Nanobody mutations against a DUF3037 domain-containing protein

The target is a DUF3037 domain-containing protein from Gammaproteobacteria.

Target sequence: MKTIYQYAIVRFLPFAETGEFANVGIVLCAPDVGVFAFQLIPTPSERVQLFFPRLNNDLLPNTLKLLTDELNRIQQLAEQHSSTQLFATFQELIRPREQLIRYSGQRSVLSAAKPAELLAQLIKQLVQL

Starting nanobody, numbered sequentially along the chain: EVQLVESGGGLVQAGGSLRLSCAASGFTFSDSALGWYRQAPGKQRVVVASILYSGVTFYPDSVKGRFTISRDNAKNTVYLQMNSLKPEDTAVYYCAKERKLFFPADHWGQGTQVTVSS

Predicted structure:
């Protein structure tokens, strides 16, 4: 069975004035079936450290820990929310904001993969280049 | 600076109604999620209503069907209509700007006391 998934790339932008970022995860949502799922890169990340050589060693792990807490809460509540509430939550999460974690625009993909399998595919294609 | 000022609290008998207001300034109101929280004596502050910038609302089961959050972007004001009040609703009620839904709010008002008598 194929499901329409909405997703966005999680971006880490530690030096706001530069505009440079590294992709660090994927969030995805299938509101009609009550699914919210995510995968973030493990830390420490050599790729991110090489891209940002001045980066404080604790910043990425601490940032992703706080994000994980937020994403887990959304995931835990997803089955209790209507499809409208879940989609609105996903849209609120990924809205453009001035902060360390930013998101790509919303994208759609039709897939027969389970959420964890699709996450692994998207991480390989978009995050771990 | 972000300012949030709650009003409309008071003493009410069980089964009664109150409408709380929160005047907001110092941020782009129409782009923000807003929430109402309450804190009973000796308890942690808990969410009782959230409204996203889109207008979509969320309520815990304890108040669902009795409380309604709304917003007026032209007046930079968020409201909480509380109906069928119970003594367990007695608390200080706080308006908050929410950075992320269900995440601890980063800015708070000073609160307004609501007391529900039997």
């Amino acid at each position: 069975m194929k499901t329409i998934y909405q997703y966005a790339i999680v971006r880490f932008l530690p030096f706001a004035e530069t505009g440079e970022f590294a992709n660090v995860g994927i969030v995805l949502c299938a509101p009609d079936v009550g699914v919210f799922a995510f995968q973030l890169i493990p830390t420490p990340s050599e790729r991110v450290q090489l891209f940002f050589p001045r980066l404080n060693n604790d910043l990425l792990p601490n940032t992703l820990k706080l994000l994980t807490d937020e994403l887990n809460r959304i995931q835990q509540l997803a089955e209790q929310h209507s499809s409208t509430q879940l989609f609105a939550t996903f849209q609120e999460l990924i809205r453009p904001r001035e902060q360390l974690i930013r998101y790509s625009g919303q994208r759609s993909v039709l897939s027969a993969a389970k959420p964890a399998e699709l996450l692994a595919q998207l991480i390989k294609q978009l995050v771990q280049l | 600076e972000v300012q949030l000022v709650e009003s409309g609290g008071g003493l009410v008998q069980a089964g009664g109604s109150l409408r709380l207001s929160c005047a907001a300034s110092g941020f782009t109101f129409s782009d923000s999620a807003l929430g109402w929280y309450r804190q009973a004596p000796g308890k942690q502050r808990v969410v009782v209503a959230s409204i996203l910038y889109s207008g979509v609302t969320f309520y815990p089961d304890s108040v669902k069907g009795r409380f309604t959050i709304s917003r007026d972007n032209a007046k930079n004001t968020v409201y909480l209509q509380m109906n069928s009040l119970k003594p367990e609703d007695t608390a200080v009620y706080y308006c908050a700007k929410e950075r992320k839904l269900f995440f601890p709010a980063d800015h708070w008002g000073q609160g307004t006391q609501v007391t529900v008598s039997s």

All structures and binding effects described here are predicted by computation, and none is measured in a laboratory.

1. Q: The starting nanobody is the first template. In its CDR3, Lys100 forms a salt bridge with target Glu70, and Leu101 rests on target Thr89. What follows from mutating Lys100 to His and Leu101 to Trp?

A: Predicted binding is much weaker, and the model cannot place the nanobody reliably. Mostly neutral histidine may forfeit the charge pairing, and tryptophan may be too bulky, but this step cannot separate the two.

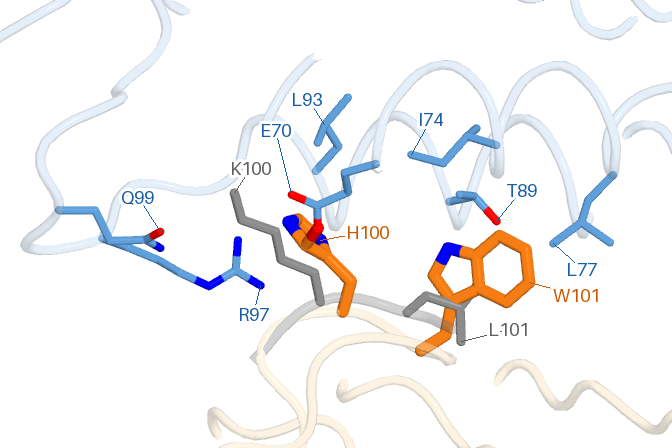
Lys100 to His and Leu101 to Trp near target Glu70, Ile74, Thr89 and Leu93, with old side chains gray, new ones orange and target residues blue. Each close-up shows one of several predicted models, with close polar atoms joined by dashes; the text follows the consensus of the predictions, so the two can differ.

2. Q: Phe58 in CDR2 lies against target His81 and Gln85. What happens when Phe58 to His is paired with Lys100 to Thr, at the salt bridge to target Glu70?

A: The modelled interface deteriorates sharply, leaving no dependable pose. Losing a hydrophobic ring, a positive charge or both could be responsible.

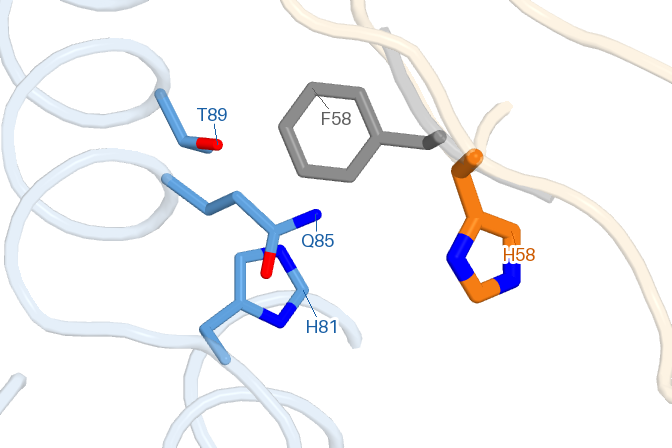
Phe58 to His beside target His81, Gln85 and Thr89.

3. Q: Val56 in CDR2 sits against Gln85 and Ala88 on a target helix. How does Val56 to Tyr fare?

A: The variant is far less likely to bind, by the model, and its contacts are uncertain. Compact valine probably fits close to the helix, where a large ring finds little room.

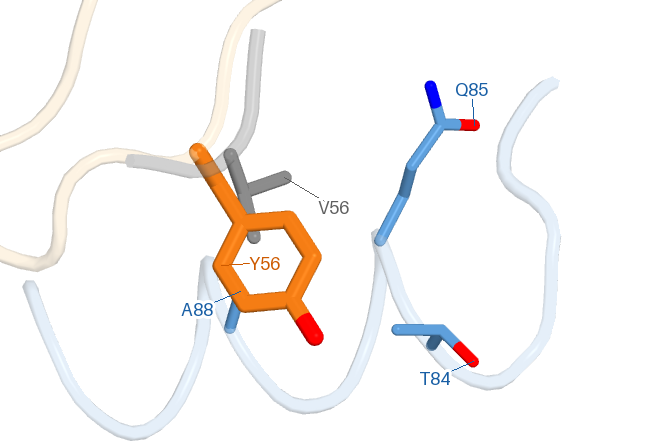
Val56 to Tyr beside target Thr84, Gln85 and Ala88.

4. Q: Leu52 in CDR2 touches Ala88 and Glu92 along the same target helix. What does Leu52 to Thr do?

A: It is predicted to weaken binding greatly, and no clear placement emerges. Threonine is shorter and more polar, so it may fail to cover the surface that leucine buries.

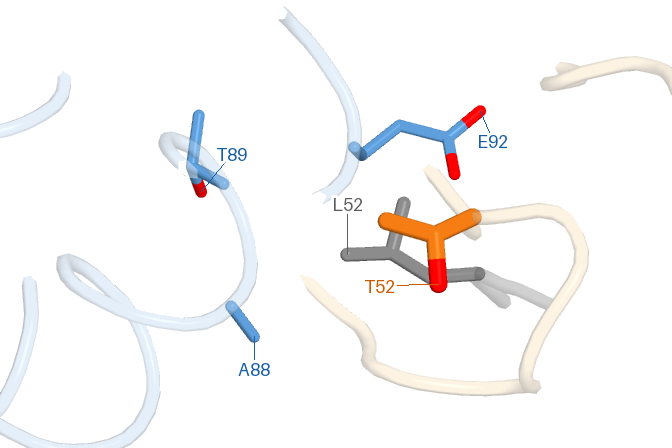
Leu52 to Thr beside target Ala88, Thr89 and Glu92.

5. Q: Pro104 in CDR3 has no consistent contact with the target. What is the effect of Pro104 to Glu?

A: Predicted binding is weaker, though the loss is smaller than in the preceding steps. The pose is uncertain, and contacts do not explain the result. Proline may help shape the loop by restricting its backbone.

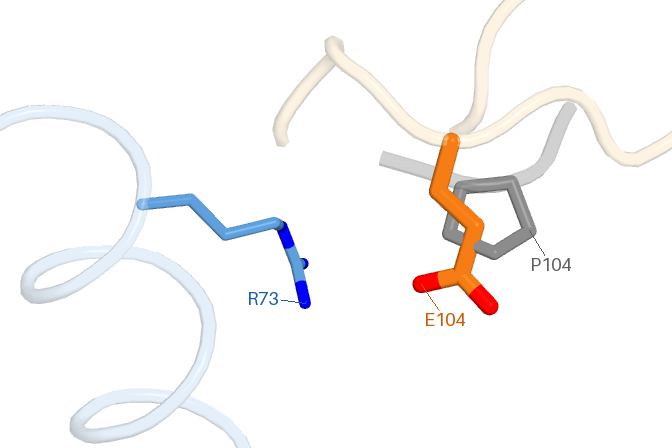
Pro104 to Glu, shown with target Arg73.

6. Q: Binder Leu52 meets both the small Ala88 and the acidic Glu92 of the target. What comes of Leu52 to Arg?

A: The modelled interface deteriorates badly, with no trustworthy arrangement of the two proteins. Although arginine can pair with glutamate, this result and the threonine variant suggest that the position needs nonpolar packing of about leucine's size.

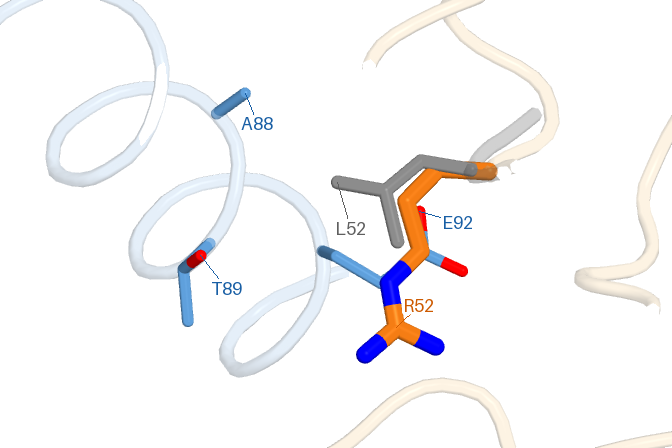
Leu52 to Arg, overlaid on the template's pose, with target Ala88, Thr89 and Glu92.

7. Q: Tyr53 in CDR2 leans on target Glu92 and Arg95, where the helix gives way to a loop. How does Tyr53 to Asp compare?

A: Predicted binding is far weaker, and no new contacts can be assigned. Aspartate probably gives up the ring's broad packing surface, and target Glu92 may repel it despite the arginine nearby.

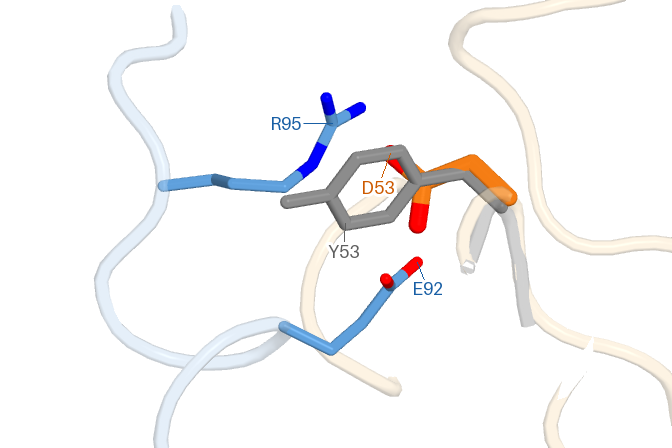
Tyr53 to Asp, overlaid on the template's pose, with target Glu92 and Arg95.

8. Q: The ring of binder Phe58 contacts target His81 and Gln85. What does Phe58 to Asn do as a single mutation?

A: It makes the nanobody much less likely to bind, by the model, and leaves its position unresolved. A small polar amide presumably cannot replace aromatic packing against the target histidine.

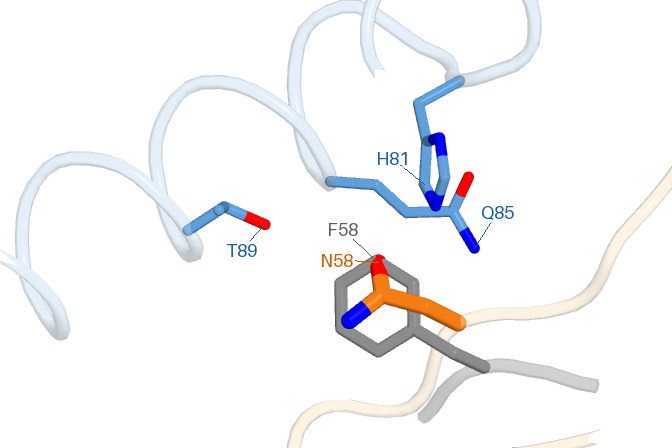
Phe58 to Asn beside target His81, Gln85 and Thr89.

9. Q: Arg99 in CDR3 makes no lasting contact with the target. What is the effect of Arg99 to Thr?

A: It is predicted to strengthen binding, and the variant becomes the template. Thr99 has no regular target partner either, but binder Tyr53 gains a backbone hydrogen bond to target Glu92, and binder Leu101 now reaches target Ile74. The benefit seems indirect: removing a long, charged side chain may let the loops settle differently.

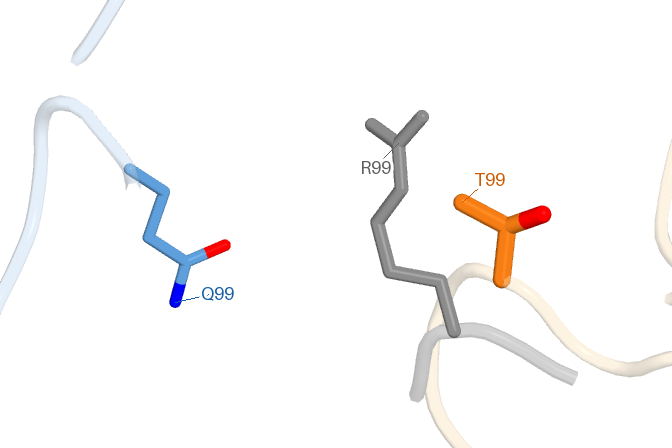
Arg99 to Thr, shown with target Gln99.

10. Q: In this template, Leu101 lies among target Ile74, Glu92 and Leu93, with a backbone hydrogen bond to Glu70. Its CDR3 neighbor Phe102 touches target Ile74, Leu77, His81 and Thr89. What follows from Leu101 to Ile with Phe102 to Tyr?

A: Predicted binding is much weaker, with no reliable pose. Both mutations are conservative, but this largely hydrophobic patch may not tolerate a shifted branch, an added hydroxyl or the two combined.

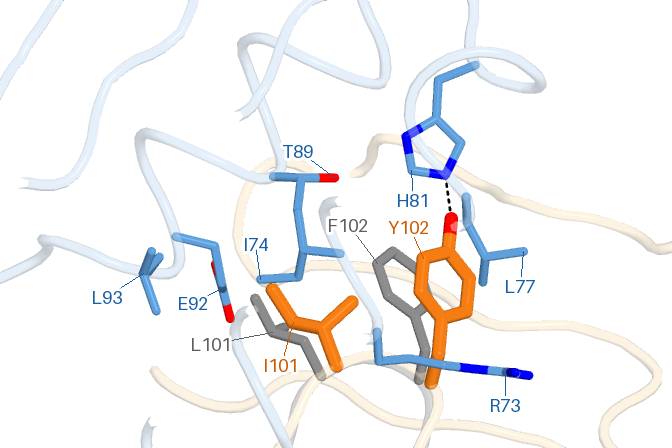
Leu101 to Ile and Phe102 to Tyr near target Ile74, Leu77, His81, Thr89 and Leu93.

11. Q: Thr57 in CDR2 makes a backbone hydrogen bond to target Gln85, and Phe103 in CDR3 rests on target Arg73. How do Thr57 to Ser and Phe103 to Leu fare together?

A: The modelled interface improves, and both mutations join the template. Ser57 keeps the hydrogen bond and Leu103 keeps the arginine contact, suggesting that neither the methyl group nor the ring is required. Packing is lost between binder Tyr53 and target Glu92, and between binder Phe102 and target Ile74. The contacts therefore do not explain the gain, and neither mutation can take sole credit.

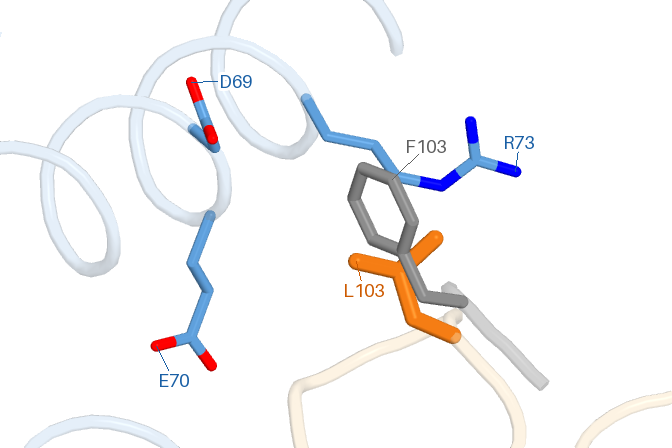
Phe103 to Leu beside target Asp69, Glu70 and Arg73.

12. Q: Ser32 in CDR1 only grazes target Glu92, while binder Leu101 engages target Glu70, Ile74, Glu92 and Leu93. What happens with Ser32 to Tyr and Leu101 to Lys?

A: The pair is predicted to weaken binding severely, and the model settles on no clear complex. Burying a charge beside target Ile74 and Leu93 is a plausible cause, though this step alone cannot assign blame.

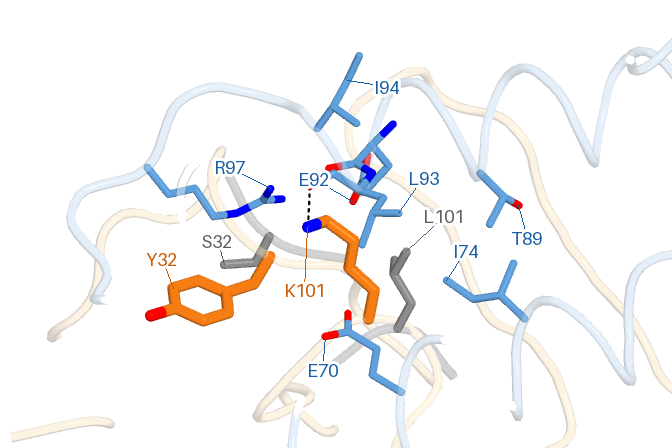
Ser32 to Tyr and Leu101 to Lys, shown with target Glu70, Ile74, Glu92 and Leu93.

13. Q: Binder Phe102 now presses against target Arg73, Leu77, His81 and Thr89, with a backbone hydrogen bond to Arg73. What does Phe102 to Ala do?

A: The variant is far less likely to bind, by the model, and its placement is uncertain. The ring spans residues from two target helices, and a methyl group probably leaves that space unfilled.

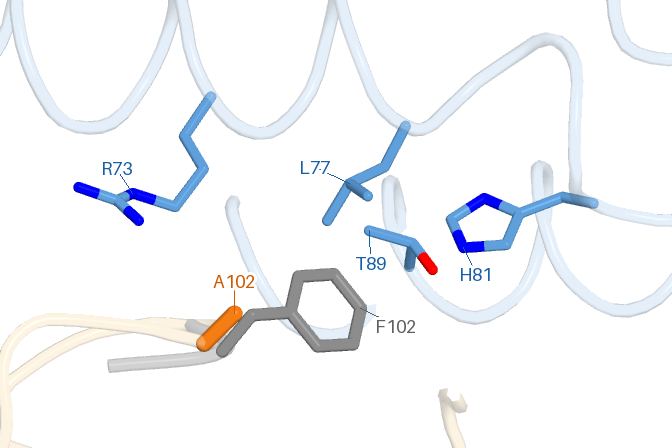
Phe102 to Ala among target Arg73, Leu77, His81 and Thr89.

14. Q: Binder Ser32 has only its marginal contact with target Glu92. How does Ser32 to Tyr fare alone?

A: Predicted binding is stronger, and the template takes on the mutation. Tyr32 still only brushes Glu92, but binder Leu101, Phe102 and Leu103 gain packing against target Glu70, Ile74 and Asp69, respectively. The larger side chain may support CDR3 from within the nanobody. Because step 12 starts from the same template, its loss now points to Leu101 to Lys, which apparently masks a helpful mutation.

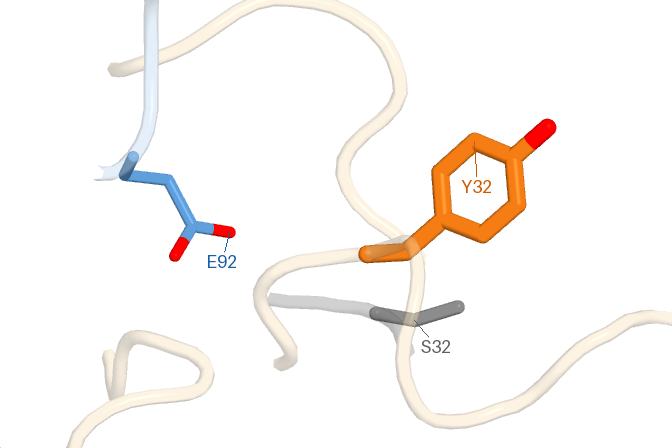
Ser32 to Tyr beside target Glu92.

15. Q: Binder Leu52 still contacts target Ala88 and Glu92. What does Leu52 to Thr do in the updated template?

A: The modelled interface deteriorates sharply, as in step 4, again without a dependable pose. The gains elsewhere do not appear to replace leucine's packing on the helix.

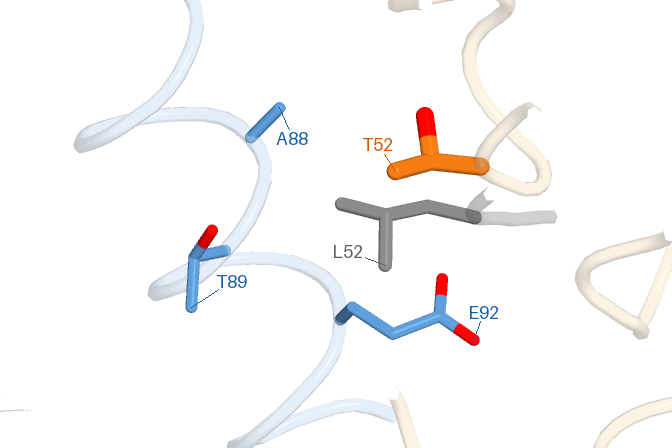
Leu52 to Thr with target Ala88, Thr89 and Glu92.

16. Q: Binder Phe58 remains against target His81 and Gln85. What comes of Phe58 to Thr?

A: Predicted binding is far weaker, and the new contacts cannot be defined. Threonine and asparagine each fare poorly here, as does histidine within a double mutation, which suggests a need for a large nonpolar side chain.

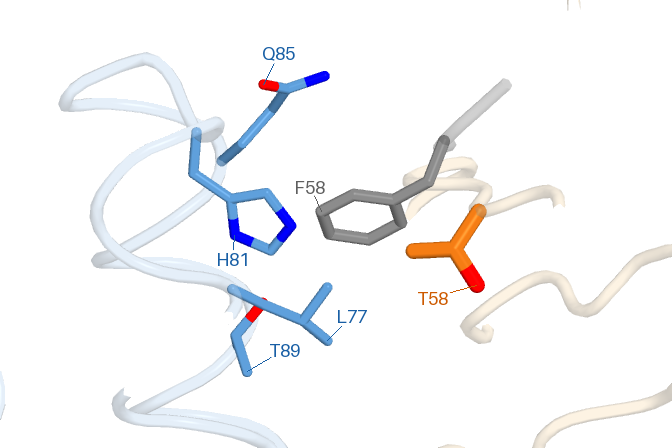
Phe58 to Thr beside target Leu77, His81, Gln85 and Thr89.

The best design is the template from step 14, carrying Ser32 to Tyr, Thr57 to Ser, Arg99 to Thr and Phe103 to Leu. Its predicted binding is much stronger than that of the starting nanobody, and its interface is modelled with confidence.

Final sequence: EVQLVESGGGLVQAGGSLRLSCAASGFTFSDYALGWYRQAPGKQRVVVASILYSGVSFYPDSVKGRFTISRDNAKNTVYLQMNSLKPEDTAVYYCAKETKLFLPADHWGQGTQVTVSS

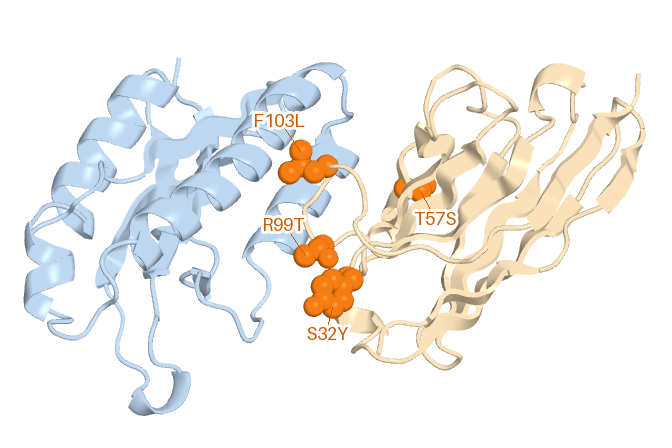
The whole final complex, with the target pale blue, the nanobody pale orange and the side chains that differ from the start as orange spheres.

The predictions favor a binder that covers the target's helices with closely fitted hydrophobic side chains. In CDR3, that means Leu101 against target Ile74 and Leu93, and Phe102 against target Ile74, Leu77, His81 and Thr89. In CDR2, it means medium-sized Leu52 and compact Val56 around target Ala88, with the rings of Tyr53 on target Arg95 and Phe58 on target His81 and Gln85.

Polar contacts accompany this packing, including backbone hydrogen bonds to target Glu70, Arg73, Gln85 and Glu92, and an untested salt bridge from binder Asp31 to target Arg95. Binder Lys100 ends up touching target Glu70 without its original salt bridge, and no step isolates its contribution.

The model finds room for improvement beside the main contacts, favoring tyrosine at binder position 32, threonine at 99, and serine at 57 together with leucine at 103. It disfavors smaller or more polar replacements at 52, 53, 58 and 102, a bulky ring at 56, glutamate in place of Pro104 and, most likely, a charge at 101.